# Substitutions in an antibody Fv against a Pipefishvirus helix-turn-helix DNA binding protein

Target, the Pipefishvirus helix-turn-helix DNA binding protein: MTTTTEAGSTASDEQKPKRNPPVYTDGLGEMLRSIRLYTGLSKVGMAVQMKVAVRTYQRVEAGDDEMPPGFLDTAQAIADRFDNEVADTIAVAEGMLGDSTGTVTIEVSGDPRNEWTRAVLGRAAFESGSITPILSGKAPTREAG

Starting Fv, numbered sequentially along each chain: VH: QVQLVQSGAEVKKPGSSVKVSCKASGGTFSNKPISWVRQAPGQGLEWMGWINAKSGYTNYAQKFQGRVIITADESSNTAYMELNSLKSEDTAVYYCAKELVEEYGDDIYYGFEGFDIWGQGTMVTVSS VL: DIVLTQTPLSLPVSLGDQASISCRSSQSLGESNILSYLHWYLQKPGQSPKLLIYKASDRASGVPDRFSGSGSGTDFTLKISRVEAEDLGVYFCSQEDFLKPYTFGAGTKLELK

Folding the sequences together gives this model.
């Protein structure tokens, strides 16, 4: 243990914690973080999407815990779904506009649990120019008819 | 203000098609979509799709994709729902419905306010 | 698609009773991937549905204040503080979504005992 253990044997810097096969390296928490930042989700929001405890997600992303098998695949699937929903949001908004030069103003809840929807809508608005997100209850005063 | 008036009841044979109309009176359809919703006797409500009458853009429920055609004629303030390849389970009351809409300029406001305006319904009976 | 499950399916009451109707969504209407809100409708016999509550808690125009809606996420409730004869009929919850199909609960029949 003292000089030959997994933590410090002959090639002491080469020792790694025991891992399940097939496994990701501990450094791949940075790839997990990259996927999360791509979607614009907080760590809490990403943990919700991945259906894991927030503390578990935080530790894996930081490289403090070994990445469970399939974690990165799950994260990638979330990013793929994000991309699809952004594309769909743009397509529907552009279809509603047709030849119009304005935007589709879409009301969204400010509830902290609405993070996914706000991330999708925000990306769609940034990419399209056809969408204006607005917080519920803050909509512009409508003109009489 | 705006009222939606639908065409009369229809009796159809299996395999045929039906086209139900929905005319706006007292106003126009505006930029908000017009939806079609059906209700089989003694059962719940089922959304079929919508059209934006100004742009002609449509969105259909997956269940009806390929069988339903929703169209609109902006000049007559009339929307249409055509359902093809009718089966006995298509026997239902068909409603058109929309949100109450106020417009401001070229922008379309999507506020998630529900169907505030409903047509009177059109009974479609499919029997051999 | 978002599935809405209403309970109970039948709610026998006496006039003046408080009534409570539940709607549960298969997905959170604020945490999962949707631009959607929950609404409540009443359909009286032989009539078209009528909007009662939109965005979970906002009363539609002309709806008496004995109707109230509450809830968020997956669990929503419609309450009637004192049932009147004109309140009898079938109550539906529905969800409205920018991307996904609109869906309706199966309904709750409010009827006299």
């Amino acid at each position: 243990m003292t000089t030959t253990t997994e933590a410090g044997s002959t090639a002491s810097d080469e020792q790694k914690p025991k891992r399940n096969p097939p496994v990701y390296t501990d450094g791949l928490g940075e790839m997990l973080r990259s996927i999360r930042l791509y979607t614009g989700l907080s760590k809490v929001g990403m943990a919700v999407q991945m259906k894991v405890a927030v503390r578990t997600y935080q530790r894996v992303e930081a490289g403090d815990d070994e990445m469970p098998p399939g974690f990165l695949d799950t994260a990638q699937a979330i990013a793929d779904r994000f991309d699809n929903e952004v594309a769909d949001t743009i397509a529907v908004a552009e279809g509603m506009l047709g030849d119009s030069t304005g935007t589709v103003t879409i009301e969204v809840s400010g509830d902290p649990r609405n993070e996914w929807t706000r991330a999708v809508l925000g990306r769609a608005a940034f990419e399209s120019g056809s969408i204006t997100p607005i917080l519920s209850g803050k909509a512009p005063t409508r003109e009489a008819g | 203000q705006v009222q939606l008036v639908q065409s009369g009841a229809e009796v159809k044979k299996p395999g045929s098609s039906v086209k139900v109309s929905c005319k706006a009176s007292g106003g126009t359809f505006s930029n908000k979509p017009i939806s079609w919703v059906r209700q089989a006797p003694g059962q719940g409500l089922e959304w079929m799709g919508w059209i934006n009458a100004k742009s002609g853009y449509t969105n259909y429920a997956q269940k009806f994709q390929g069988r339903v055609i929703i169209t609109a004629d902006e000049s007559s303030n009339t929307a249409y729902m055509e359902l093809n390849s009718l089966k006995s389970e298509d026997t239902a009351v068909y409603y058109c419905a929309k949100e109450l809409v106020e417009e401001y300029g070229d922008d379309i406001y999507y506020g998630f306010e529900g169907f505030d305006i409903w047509g009177q319904g059109t009974m479609v009976t499919v029997s051999s | 698609d978002i599935v809405l499950t209403q309970t109970p399916l039948s709610l026998p009451v006496s006039l003046g009773d408080q009534a409570s109707i539940s709607c549960r969504s298969s997905q959170s209407l604020g945490e999962s991937n949707i631009l959607s809100y929950l609404h409540w409708y009443l359909q009286k016999p032989g009539q078209s549905p009528k909007l009662l509550i939109y965005k979970a808690s906002d009363r539609a125009s002309g709806v008496p204040d004995r109707f109230s809606g509450s809830g968020s996420g997956t669990d929503f409730t419609l309450k009637i503080s004192r049932v009147e004869a004109e309140d009898l009929g079938v109550y539906f919850c529905s969800q409205e979504d920018f991307l996904k199909p609109y869906t309706f609960g199966a309904g709750t029949k409010l009827e006299l005992k």

Every structure below, and every gain, loss or neutral result, was computed rather than measured.

## Heavy-chain S55K+Y109R

In the starting design, heavy-chain S55 hydrogen-bonded to the backbone of target G95. Heavy-chain Y109 lay against target T105, E107 and A139 and hydrogen-bonded to E107. The mutant ranked worse than the start. It could not be placed reliably on the target, so no contacts explain the loss.

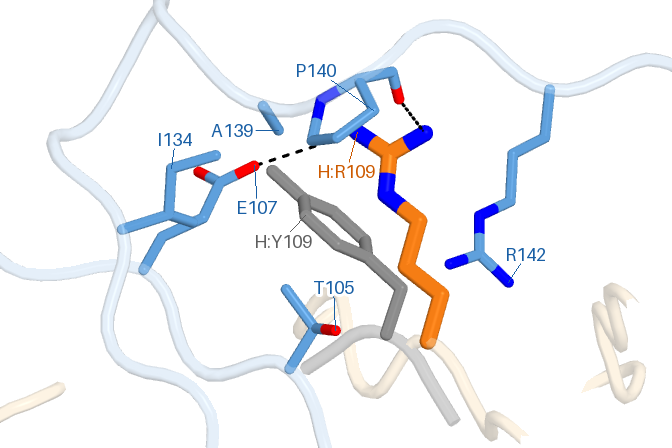
Heavy-chain Y109R near target T105, E107 and A139, with the old side chain gray, the new one orange and target residues blue. Throughout, dashed lines are the polar contacts of just the one model drawn; the text goes by what most predictions agree on, which may be fewer bonds.

## Heavy-chain Y109E + light-chain N33V+F98N

Alongside a change at the same tyrosine, this mutant replaced light-chain N33, which touched target W116, and light-chain F98, which covered target T89, V92, A93, M96 and I106. It ranked far worse and gave no dependable pose. A small polar residue probably suited that largely hydrophobic patch poorly, and the new glutamate may have repelled target E107.

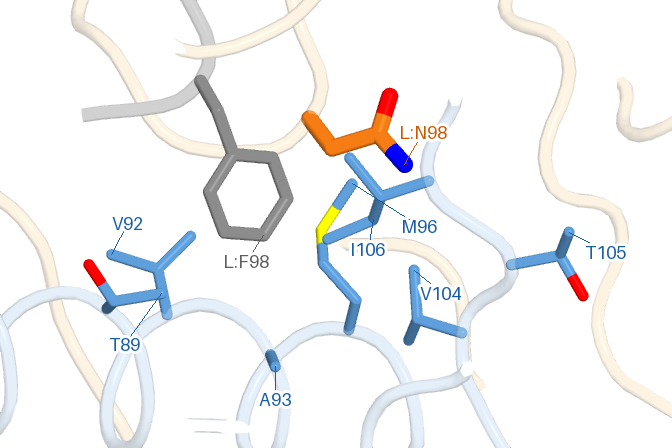
Light-chain F98N among target T89, V92, A93, M96 and I106.

## Heavy-chain I108T+Y109D+Y110S

Heavy-chain I108 and Y110, flanking Y109 in CDR-H3, paired their backbones with the target strand at T103, T105 and E107. Both touched target M96, and the isoleucine also reached L97. Replacing all three produced a far worse ranking, with no trustworthy pose. Strand pairing may depend on bulky side chains that favor an extended backbone and shield its hydrogen bonds.

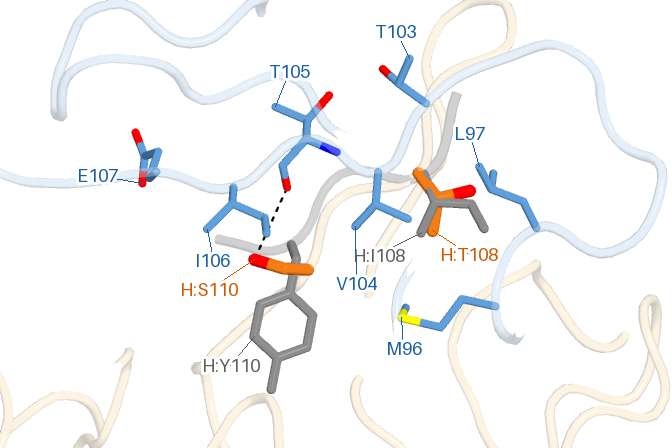
Heavy-chain I108T+Y110S beside target M96, L97 and T103 through E107.

## Heavy-chain G111T

Heavy-chain G111, next along CDR-H3, only grazed target E107. The mutant ranked better and became the current lead.

The threonine itself merely brushed target T105, but the pose shifted. Heavy-chain W50 and N52 gained contacts with target G95, and Y57 with target A91, while heavy-chain D106, D107 and I108 gave up contacts. Replacing a flexible glycine may have helped by restricting the loop's shape.

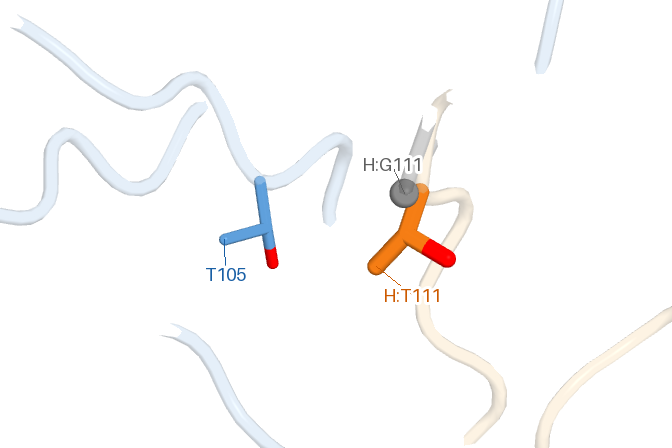
Heavy-chain G111T near target T105, with the old binder laid onto the new pose.

## Heavy-chain N52F + light-chain G30L+L35G

Heavy-chain N52 in CDR-H2 hydrogen-bonded to the backbone of target G95 and M96. In CDR-L1, light-chain G30 skimmed target S109 and N114, and light-chain L35 rested on target I106 and T117. This combination ranked better, and all three substitutions joined the current lead.

The pose moved again. The phenylalanine settled on target M96, the new leucine met target D111 and R113, and the new glycine's backbone hydrogen-bonded to target T117. Added packing plausibly contributed, though this mutant could not apportion the credit.

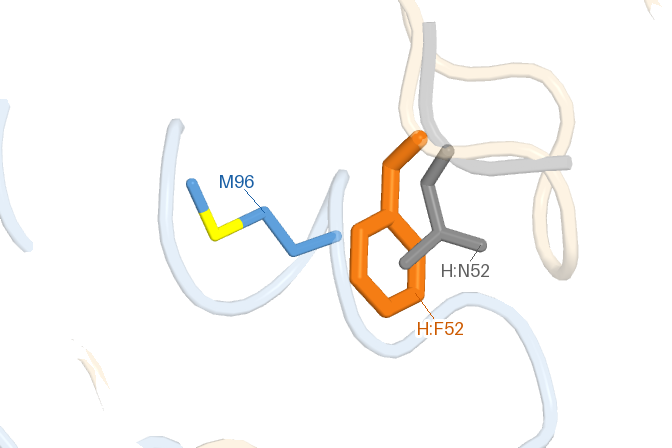
Heavy-chain N52F near target M96, with the old binder laid onto the new pose.

## Heavy-chain E113T

Heavy-chain E113 in CDR-H3 formed a salt bridge with target R142. With threonine there, the design ranked worse than the current lead. The shorter, neutral side chain held no lasting contact, and heavy-chain W50 and L100 lost their packing on target M96 and R142, respectively. Losing the bridge with nothing in its place was the likely cost.

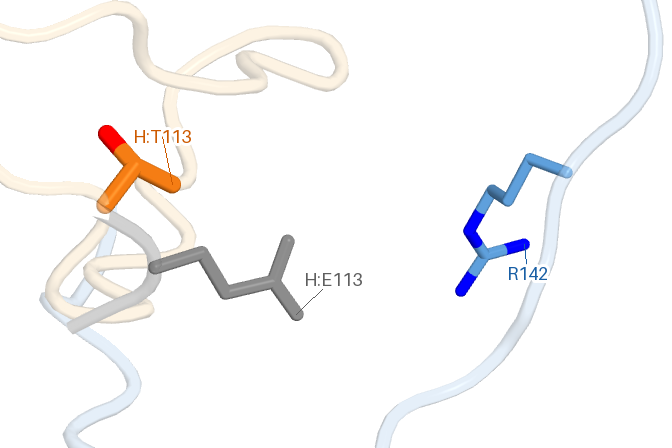
Heavy-chain E113T near target R142.

## Heavy-chain D107S+Y109A+E113W

Heavy-chain D107 hydrogen-bonded to the backbone of target T103, Y109 lay on target T105 and P140, and E113 paired with target R142. The ranking was essentially unchanged, so the current lead stayed.

The serine made no steady contact and the alanine scarcely reached target T105, but the tryptophan packed against target P140. Heavy-chain F112 and light-chain K55 gained hydrogen bonds to target E107 and S136, respectively. These gains may have offset the losses; neither the tyrosine nor the salt bridge appeared indispensable.

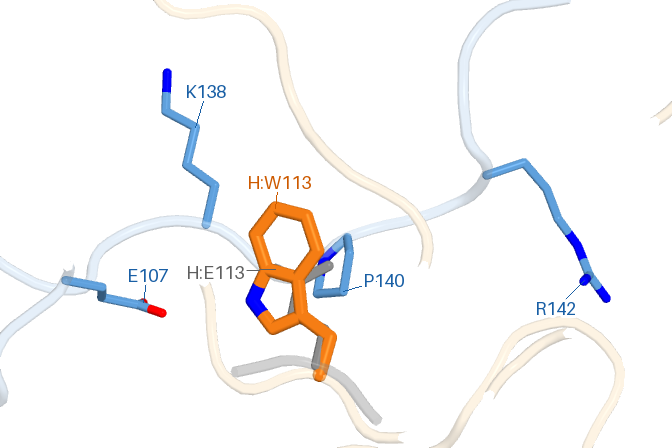
Heavy-chain E113W among target E107, K138, P140 and R142.

## Heavy-chain D106H

Heavy-chain D106 sat loosely beside target L97, S100, T101 and G102. The mutant ranked level with the current lead and was not kept. Histidine made the same glancing contacts, suggesting that this side chain contributed little.

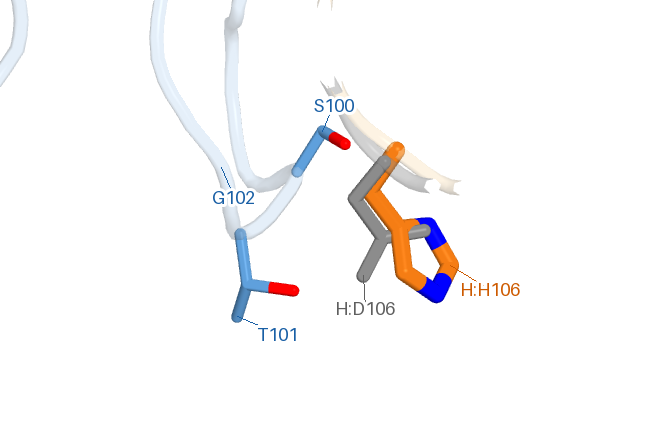
Heavy-chain D106H beside target S100, T101 and G102.

## Heavy-chain Y104T + light-chain F98V+L99T

Heavy-chain Y104 touched target P140 and hydrogen-bonded to the T141 backbone. In CDR-L3, light-chain F98 covered target T89, V92, M96 and I106, while light-chain L99 rested on target E85 and D88. Together the substitutions ranked worse.

Heavy-chain T104 lost steady contact, light-chain V98 only grazed target V92, and light-chain T99 met target D88 and T89. The smaller side chains probably left hydrophobic surface uncovered.

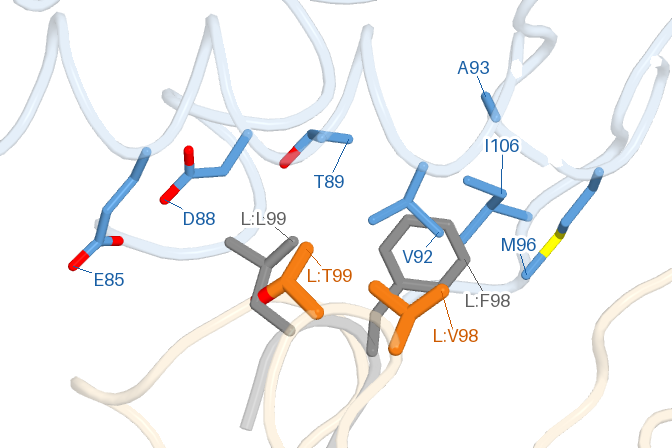
Light-chain F98V+L99T near target E85, D88, T89, V92, M96 and I106.

## Heavy-chain E102K + light-chain L99F

Heavy-chain E102 lay against target R142, and light-chain L99 against the target helix at E85 and D88. A worse ranking followed. The lysine just brushed target E143, the phenylalanine packed on target D88, T89 and V92, and CDR-L1 lost contacts with target T117 and V120. Repulsion from the arginine or crowding by the larger ring could have been responsible.

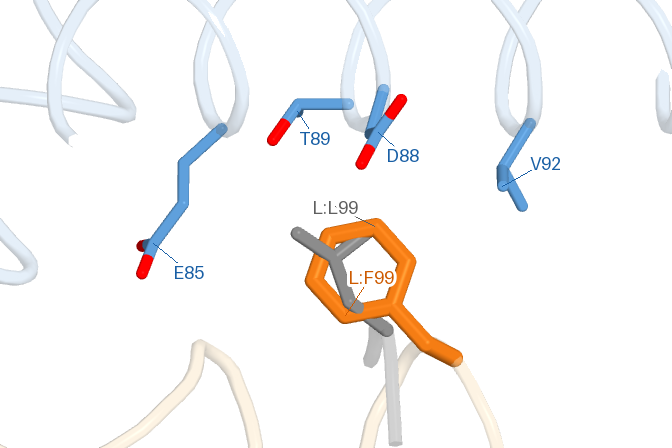
Light-chain L99F beside target E85, D88, T89 and V92.

## Heavy-chain D106N+Y109W + light-chain Y37F

Heavy-chain D106 skimmed the target loop around T101, heavy-chain Y109 touched target T105 and P140, and light-chain Y37 hydrogen-bonded to the backbone of target S109. The mutant ranked about the same and was set aside.

The asparagine hydrogen-bonded to target T101, and the tryptophan additionally reached target I134 and A139. The phenylalanine, lacking a hydroxyl, simply packed against target S109. Gains and losses may have cancelled.

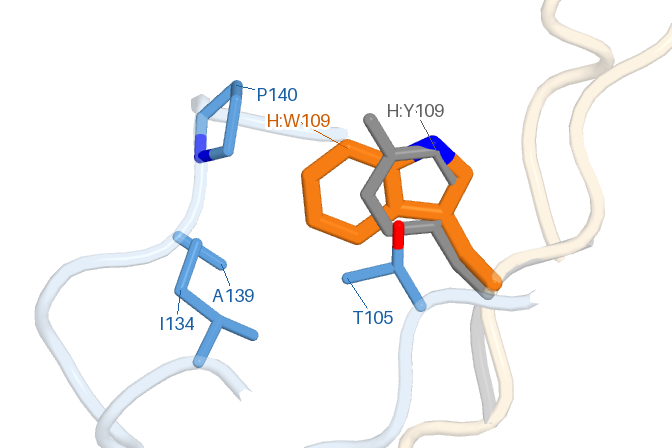
Heavy-chain Y109W among target T105, I134, A139 and P140.

## Heavy-chain S55K+E113G + light-chain S32G

Heavy-chain S55 hydrogen-bonded to the backbone of target G95 and M96, and heavy-chain E113 bridged to target R142. Light-chain S32 lightly touched target Q49, R81, E85 and W116. This mutant ranked far worse.

The lysine lay on target G98 without the serine's hydrogen bonds, and heavy-chain G113 had no steady partner. Heavy-chain L100 and Y104 also lost packing. A new backbone hydrogen bond from light-chain G32 to target T117 apparently could not compensate.

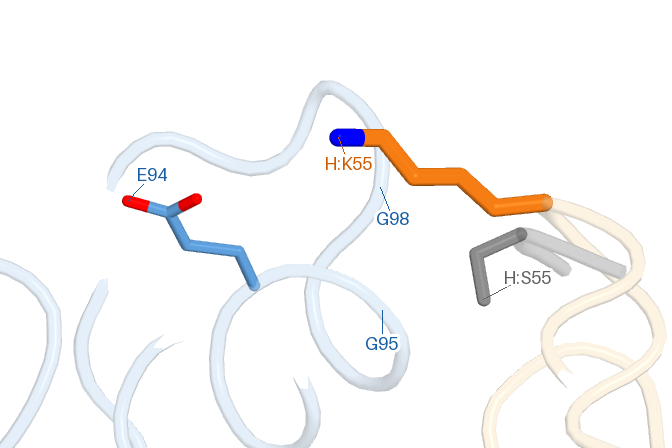
Heavy-chain S55K near target E94, G95 and G98, with the old binder laid onto the new pose.

## Light-chain L30A

Light-chain L30 packed against target D111 and R113. Trimmed to alanine, it ranked worse. The alanine still touched target R113 and gained a backbone hydrogen bond with N114, while light-chain E31 also packed on target R113. The leucine's reach to target D111 may have been worth more than these additions.

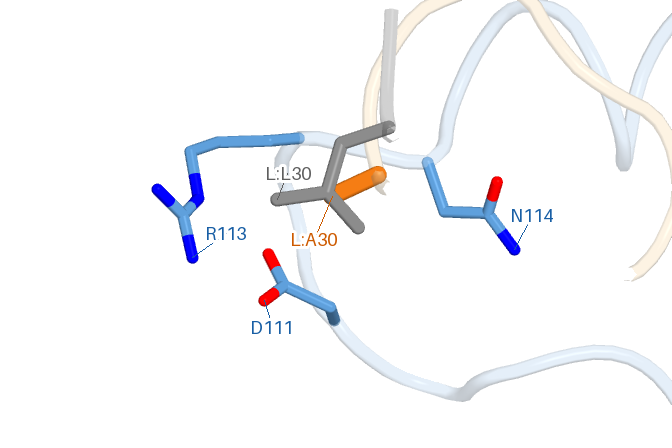
Light-chain L30A beside target D111, R113 and N114.

## Heavy-chain E113V + light-chain L99Q

Heavy-chain E113 paired with target R142, and light-chain L99 contacted target E85 and D88. The double mutant ranked worse. The valine found no steady partner, whereas the glutamine hydrogen-bonded to target T89 and the E85 backbone. As with heavy-chain E113T, the unreplaced salt bridge could explain the decline, leaving the glutamine's effect uncertain.

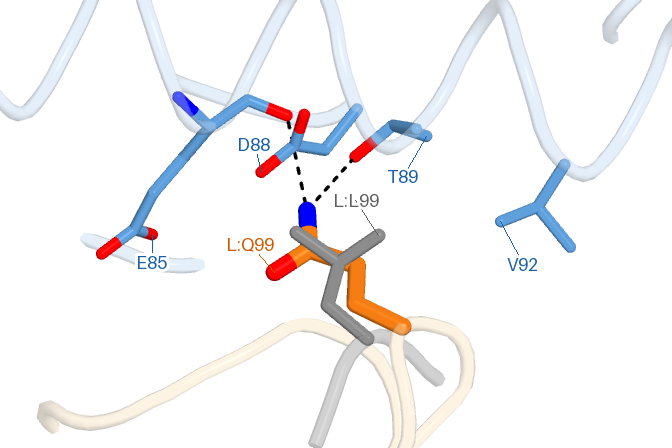
Light-chain L99Q beside target E85, D88, T89 and V92.

## Heavy-chain L100E+V101L

Early in CDR-H3, heavy-chain L100 packed against target R142, and heavy-chain V101 grazed target R142 and E143. The pair ranked better and entered the current lead. Neither new residue touched the target consistently, so the contacts do not explain the gain. Longer-range attraction between the glutamate and target R142 is one possibility.

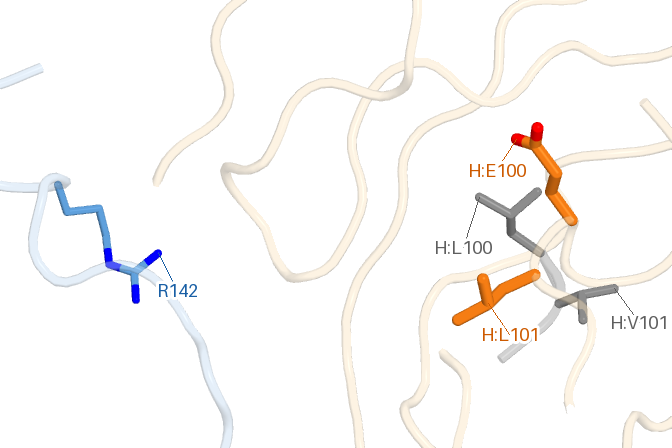
Heavy-chain L100E+V101L near target R142.

## Heavy-chain T111L + light-chain Y102F

Heavy-chain T111 brushed target E107, while light-chain Y102 in CDR-L3 had no steady target contact. The mutant ranked worse than the current lead. The leucine only skimmed target E107 and A139, and the phenylalanine remained unengaged. The contacts offer no clear cause, though loop shape may have changed.

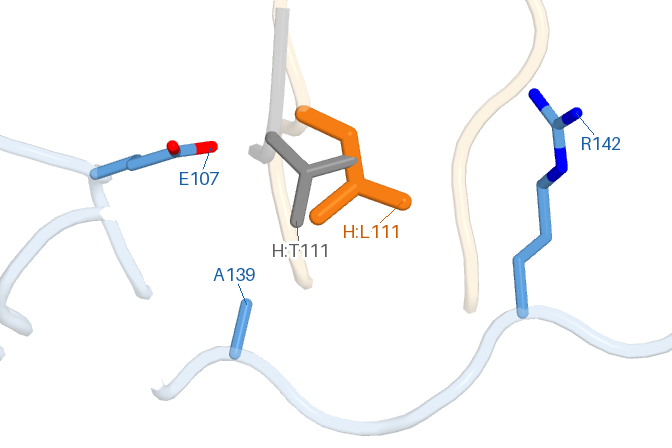
Heavy-chain T111L near target E107, A139 and R142.

## Heavy-chain N52F+L100E+V101L+G111T + light-chain G30L+L35G

The best design overall carried these substitutions. It ranked far better than the start, and its interface was predicted with confidence.

Final Fv: VH: QVQLVQSGAEVKKPGSSVKVSCKASGGTFSNKPISWVRQAPGQGLEWMGWIFAKSGYTNYAQKFQGRVIITADESSNTAYMELNSLKSEDTAVYYCAKEELEEYGDDIYYTFEGFDIWGQGTMVTVSS VL: DIVLTQTPLSLPVSLGDQASISCRSSQSLLESNIGSYLHWYLQKPGQSPKLLIYKASDRASGVPDRFSGSGSGTDFTLKISRVEAEDLGVYFCSQEDFLKPYTFGAGTKLELK

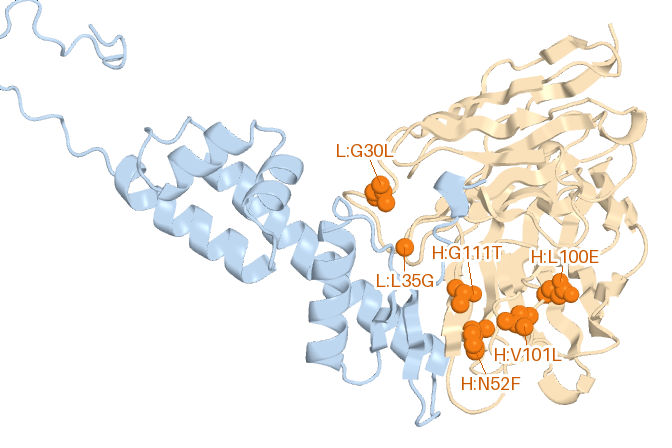
The whole final complex, with the target pale blue, the binder pale orange and side chains that differ from the start as orange spheres.

## What this target wants from a binder

The predictions favored covering the hydrophobic surface around target V92, M96 and I106 with aromatic side chains: heavy-chain W50, F52, Y57, Y110 and F112, and light-chain F98. They also favored pairing CDR-H3 with the target strand from T103 to E107 through bulky heavy-chain I108 and Y110, followed by threonine rather than glycine at 111.

Around this core, the preferred design kept a small hydrogen-bonding serine at heavy-chain 55, leucines at light-chain 30 and 99, and a salt bridge from light-chain K55 to target E107. Heavy-chain 113 fared best with a side chain able to reach target R142 or P140, although its salt bridge was not among the final contacts. Heavy-chain 106 tolerated change, and heavy-chain 109 accepted alanine or tryptophan in combinations.

The predictions disfavored shortening light-chain L30 or heavy-chain E113. Mutants also ranked worse when they shrank light-chain F98, made heavy-chain 108 and 110 small and polar, or put charge at heavy-chain 55 or 109, though those substitutions were only tried alongside others.